Interviewer: The target is a FaeA/PapI family transcriptional regulator from Escherichia coli.

Target sequence: MNKNIAENIISFMEGQKKSAGRTFFSSREIAGAISLTVHQVRTGLEMLQAAGVVEKVKVRGENAWRWYLF

Starting nanobody, numbered sequentially: QVQLVESGGGSVQAGGSLRLSCAASGQTSRITIMGWFRQAPGKEREGVAALRVRSGSTYYADSVKGRFTVSLDNAKNTVYLQMNSLKPEDTALYYCAAIARLSSSGNSRGGELYWGQGTQVTVSA

Predicted structure:
Amino acid sequence: MNKNIAENIISFMEGQKKSAGRTFFSSREIAGAISLTVHQVRTGLEMLQAAGVVEKVKVRGENAWRWYLF
Amino acid sequence: QVQLVESGGGSVQAGGSLRLSCAASGQTSRITIMGWFRQAPGKEREGVAALRVRSGSTYYADSVKGRFTVSLDNAKNTVYLQMNSLKPEDTALYYCAAIARLSSSGNSRGGELYWGQGTQVTVSA
Repeated sequence: MNKNIAENIISFMEGQKKSAGRTFFSSREIAGAISLTVHQVRTGLEMLQAAGVVEKVKVRGENAWRWYLF
Repeated sequence: QVQLVESGGGSVQAGGSLRLSCAASGQTSRITIMGWFRQAPGKEREGVAALRVRSGSTYYADSVKGRFTVSLDNAKNTVYLQMNSLKPEDTALYYCAAIARLSSSGNSRGGELYWGQGTQVTVSA
């Protein structure tokens, strides 16, 4: 079930990295781009993090998490 | 907790070279990734190059591959960006970044992102 979501997420992120040099993403922007809920996207990002593909990061002093693609 | 100070920016003519340095201090043993970003006026900040501290794996944006080299001196906690064959489109404010493990136990996943203040690179035609 969630394999397709995780694949869609990484396809979007890799495309943005290649075309625009983007390596930090929010769950909200990904959800909007691939037409999923923020909850679905967060679940897929957690799977990708567990697989070592993305890293969840927080800027010191901010309350928002971002997702880093190396 | 972690402080980053960039240096080495300046003005150079197209075709020239510059070497940027970024010295990390504080809780540097937590750092897992160091890298370089840049931001030109009116544009979003973009990734330039990055290095995983432990494995030495590197990433380069397509626009800089073959011209820029990221490297790390572990003894000095300093990451470098050697920039060769510079072009006017490389003109930007260059930021050092580091991702460090959270100080909490292994029960939480994630890292903290630290930024330097930036160093200006200007490449004239």

Designer: All structures and binding effects here are model predictions, so experiments might show something different.

Interviewer: Take I33→V in CDR1 with G111→K and L113→M in CDR3. I33 rests on target Y68 and F70, G111 makes backbone hydrogen bonds with target K56 and K58, and L113 touches target F24, V57 and V59. Keep this variant or drop it?

Designer: Drop it; predicted binding suffers badly. K111 gains a salt bridge to target E55, but V33 loses target Y68, and M113 loses target V57 and V59. Weaker hydrophobic packing may outweigh the new charge pair, though no single mutation can be blamed.

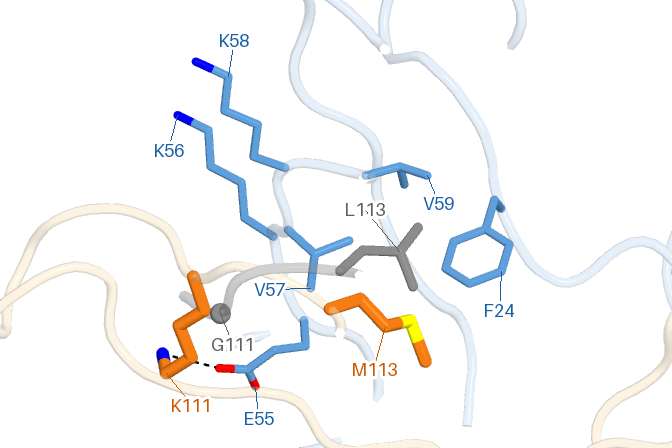
G111→K and L113→M near target F24, E55 and V57, with old side chains gray, new ones orange and target residues blue. The close-ups each come from a single predicted structure, whose polar contacts are dashed; the text follows the consensus of the predictions, so the two can differ.

Interviewer: R109 in CDR3 only grazes target Q49 and K56. Does R109→K favour binding or disfavour it?

Designer: Neither, the model suggests. Lysine keeps the charge and the same faint contacts, while binder L102 meets target W65. The starting design remains the current lead.

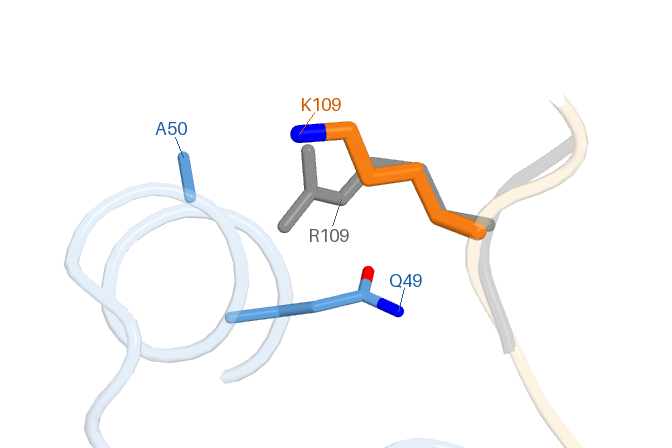
R109→K near target Q49 and A50.

Interviewer: S57 in CDR2 lies against target F70. In which direction does S57→N push binding?

Designer: Sharply downward, by prediction. Asparagine makes no stable target contact, and binder Y59 loses target K17. The larger polar group may sit poorly beside the aromatic ring.

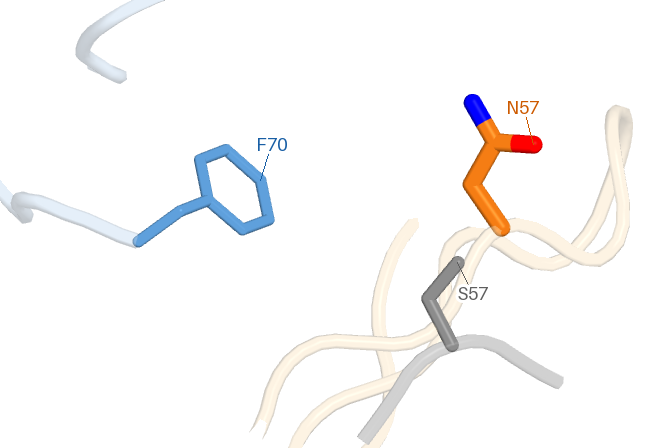
S57→N near target F70.

Interviewer: G110 in CDR3 brushes target Q49 and K56. Is G110→A expected to keep, gain or lose binding?

Designer: It is expected to gain, and becomes the current lead. The added methyl sits against target W65, probably covering hydrophobic surface that glycine cannot. Binder L102 also touches that tryptophan, but it does so in both preceding variants without evident benefit.

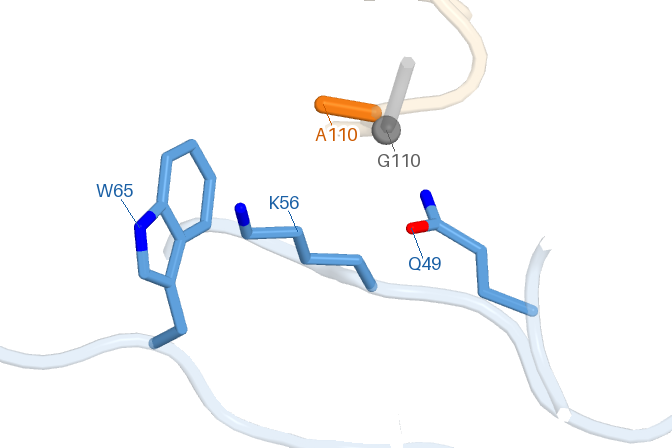
G110→A near target Q49, K56 and W65.

Interviewer: G111 pairs its backbone with target K56 and K58. If we swap in G111→V, does the binder hold on any differently?

Designer: Yes, its predicted hold is far weaker, and the model cannot place it reliably. With no contacts to read, I can only suggest that a branched side chain crowds the close backbone pairing.

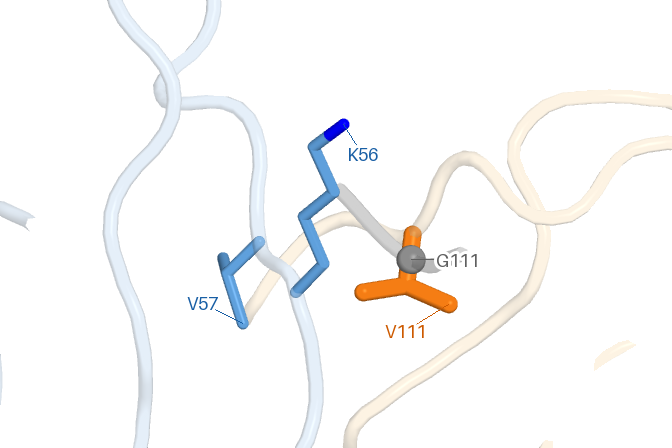
G111→V near target K56 and V57.

Interviewer: A50 in CDR2 touches target F70. Should I prioritize A50→Y?

Designer: No particular reason; predicted binding is about unchanged, so alanine stays. Tyrosine keeps that contact and hydrogen-bonds to target K17, but binder I33 loses target E55 and binder Y59 loses target F70. Gains and losses may cancel.

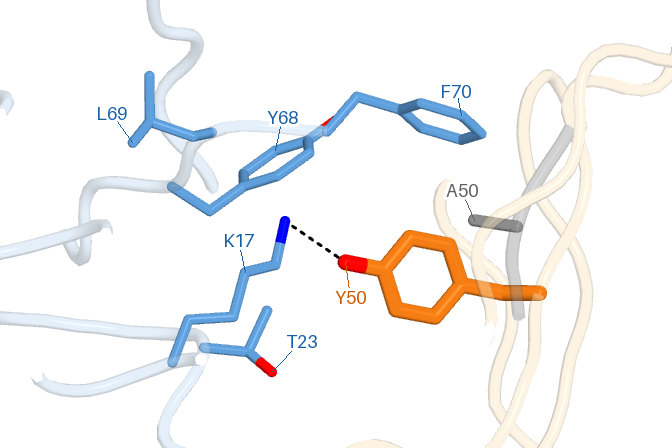
A50→Y near target K17, Y68 and F70.

Interviewer: In CDR3, L102 touches target W65, G111 bonds to the target's backbone, and L113 covers target F24 and V59. Would you keep L102→D, G111→N and L113→H together?

Designer: I would drop them; predicted binding falls steeply, with no dependable docking. Two hydrophobic contacts turn polar and the glycine gains bulk, any of which could be responsible.

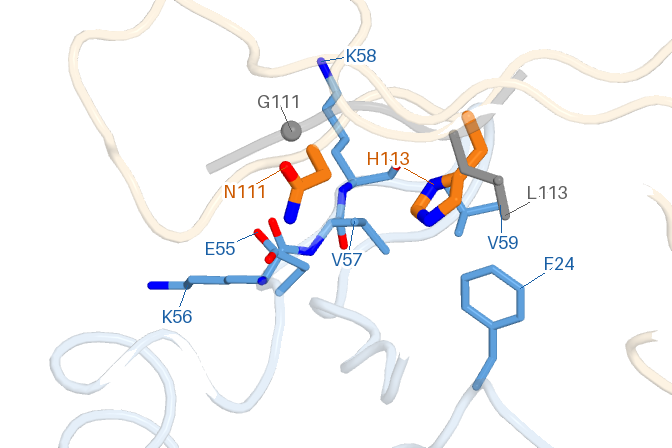
G111→N and L113→H, overlaid on the current lead's pose, near target F24, K56 and K58.

Interviewer: Y59 in CDR2 leans on target K17 and F70. Does Y59→Q favour binding?

Designer: It seems neutral in the predictions, and is not carried forward. Glutamine keeps target F70 but not K17, and binder L113 loses target V59. A new hydrogen bond from binder R52 to the backbone of target G52 may compensate.

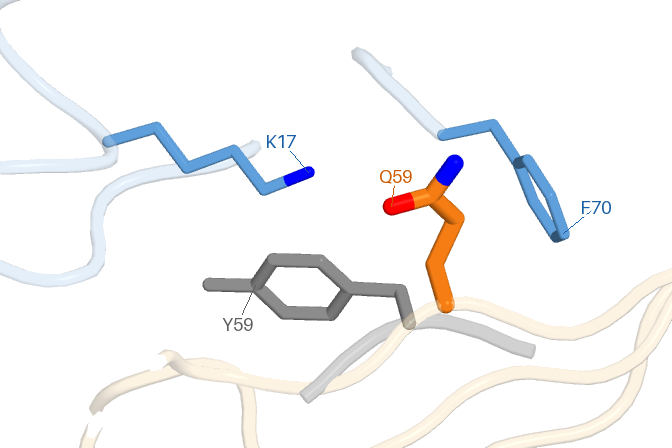
Y59→Q near target K17 and F70.

Interviewer: M34 in CDR1 and S108 in CDR3 have no lasting target contact, and R109 has only faint ones. Which way do M34→F, S108→N and R109→G push binding?

Designer: Upward in the model, making this the current lead. N108 and G109 each form a backbone hydrogen bond to target Q49, while F34 stays clear of the target. Glycine may let the loop bend toward that glutamine, but the credit belongs to the trio.

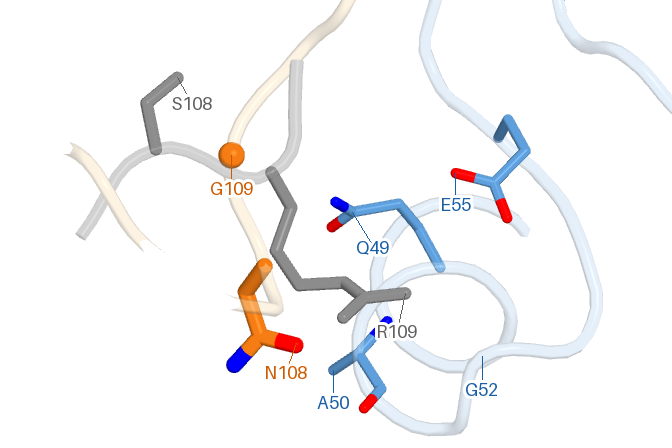
S108→N and R109→G near target Q49, G52 and E55.

Interviewer: I33 now spans target E55, Y68 and F70. Is I33→A likely to keep, gain or lose binding?

Designer: It is predicted to lose a great deal. Alanine reaches only target F70, and binder R52 loses its salt bridge to target E55. Isoleucine probably both fills this space and supports the neighbouring charge pair.

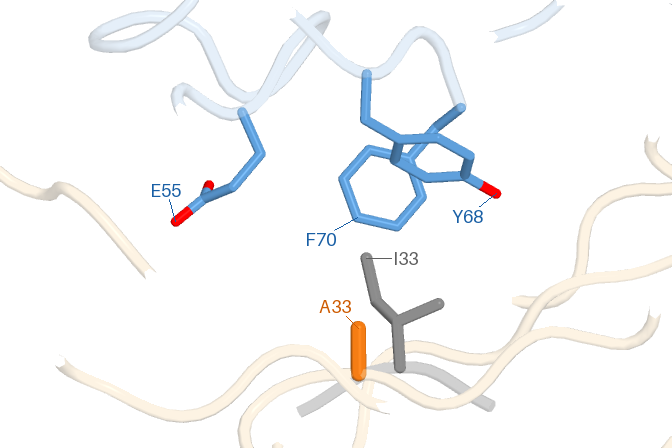
I33→A near target E55, Y68 and F70.

Interviewer: S57 now just skims target F70, Y59 touches target K17 and F70, and L113 covers target F24 and V59. With S57→V, Y59→F and L113→I, does the hold change?

Designer: Yes, the modelled hold weakens. V57 settles against target F70, F59 keeps both partners, and I113 adds target V57. The contacts do not explain the loss.

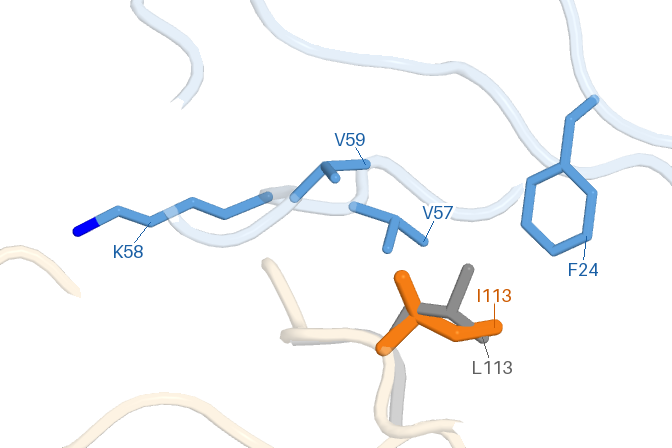
L113→I near target F24, V57 and V59.

Interviewer: Y59 still lies against target K17 and F70. Should I prioritize Y59→L?

Designer: No, deprioritize it; predicted binding falls, although leucine touches both residues. Since glutamine is tolerated in an earlier lead, a polar tip may matter more here than a ring.

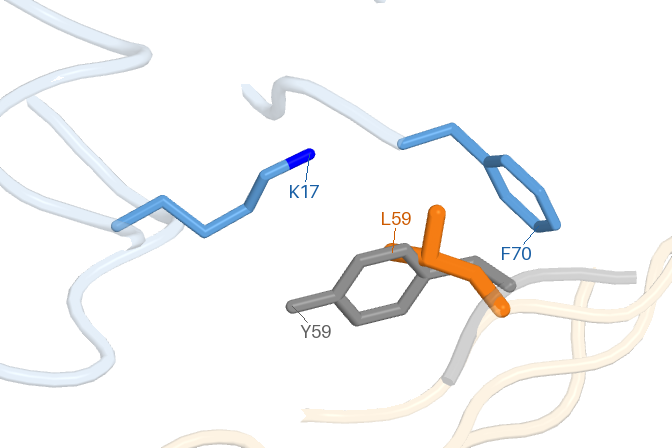
Y59→L near target K17 and F70.

Interviewer: Consider I33→L and Y59→N, both touching target F70, with L113→M, where leucine meets target F24 and V59 and bonds to the K58 backbone. Keep or drop?

Designer: Drop; computed binding is much poorer. N59 hydrogen-bonds to the backbone of target F70 but loses target K17, and L33 loses target E55. M113 keeps only target F24, giving up even the backbone bond. The damage may be shared.

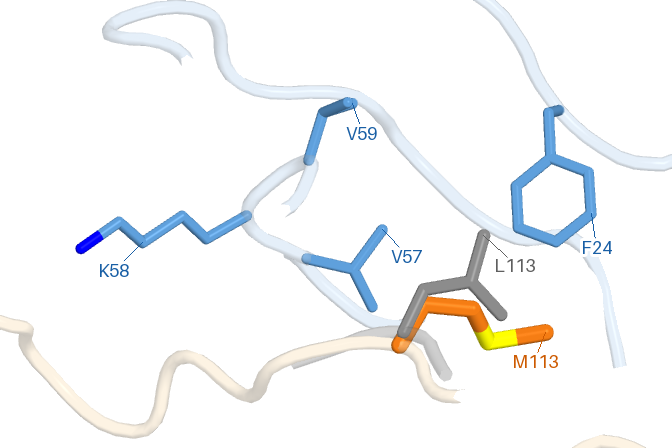
L113→M near target F24, K58 and V59.

Interviewer: I99 in CDR3 nestles against target V57 and Y68. Does I99→W favour binding or disfavour it?

Designer: It strongly disfavours it in the model. Tryptophan keeps both and adds target E55, but binder I33 loses target Y68, and framework E46 and G47 lose target G21. The large ring probably wedges the surfaces apart.

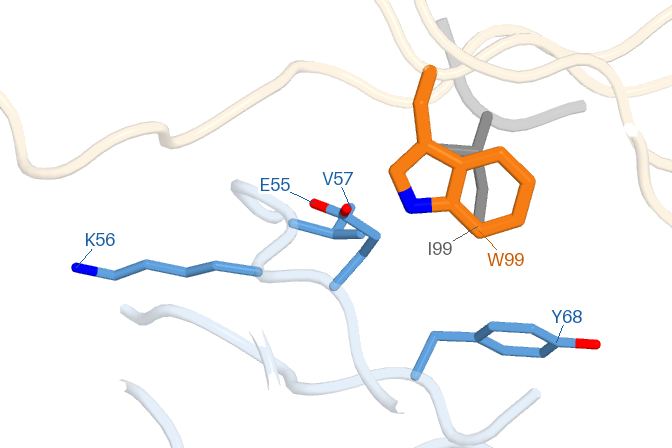
I99→W near target E55, V57 and Y68.

Interviewer: R52 in CDR2 forms a salt bridge with target E55 and touches target F70, which S57 skims; G111 pairs with the target's backbone. Where do R52→Y, S57→R and G111→S push binding?

Designer: Far downward, by prediction. Y52 and R57 both contact target F70 and S111 keeps the backbone bonds, but the salt bridge disappears and binder L102 leaves target W65. The missing charge pair is one plausible cause.

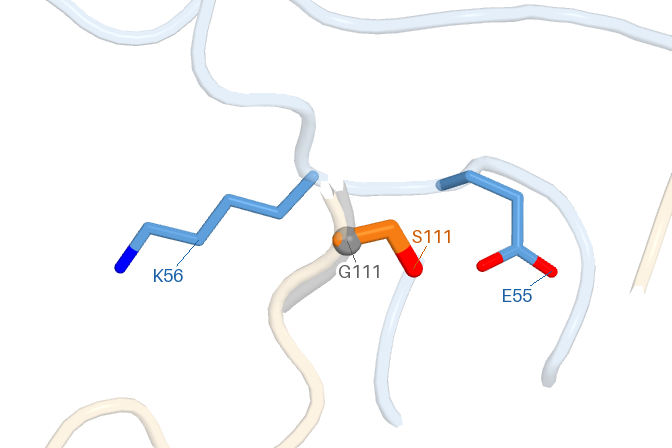
G111→S near target E55 and K56.

Interviewer: L51 in CDR2 hardly reaches target F70, while R52 holds target E55 and G111 pairs with target K56 and K58. What is expected of L51→P, R52→F and G111→S?

Designer: A large predicted loss, with no trustworthy bound arrangement. Proline could distort the strand, phenylalanine cannot form the salt bridge, and serine replaces the glycine; their effects cannot be separated.

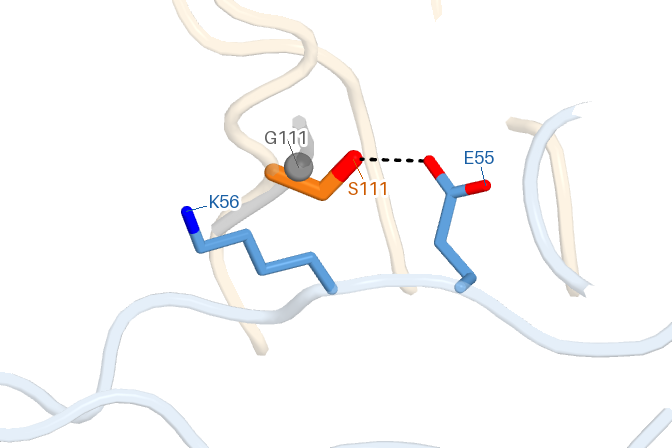
G111→S near target E55 and K56.

Interviewer: Which design comes out best overall?

Designer: The one carrying M34→F, S108→N, R109→G and G110→A. It is predicted to bind far better than the start, with a confidently modelled interface.

Final sequence: QVQLVESGGGSVQAGGSLRLSCAASGQTSRITIFGWFRQAPGKEREGVAALRVRSGSTYYADSVKGRFTVSLDNAKNTVYLQMNSLKPEDTALYYCAAIARLSSSGNNGAGELYWGQGTQVTVSA

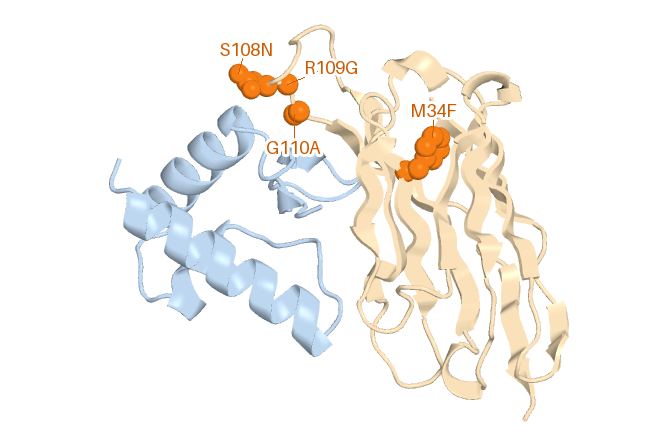
The final complex, with the target pale blue, the binder pale orange and the changed side chains as orange spheres.

Interviewer: What does this target want from a binder?

Designer: The predictions favour medium-sized hydrophobic side chains: binder I33 and I99 around target Y68, and binder L113 with framework F37 and W115 around target F24. Near target F70, they favour binder S57, tyrosine or perhaps glutamine at 59, and R52 reaching target E55.

In CDR3, they favour G111 and L113 pairing with the target's backbone, A110 against target W65, and N108 and G109 beside target Q49, a pair seen only alongside binder F34.

They argue against alanine at binder position 33, asparagine at 57, leucine at 59 and tryptophan at 99. Every variant replacing binder G111, L113 or R52 also fares worse, though among those only G111→V stands alone. An extra contact offers little when it disturbs the existing fit.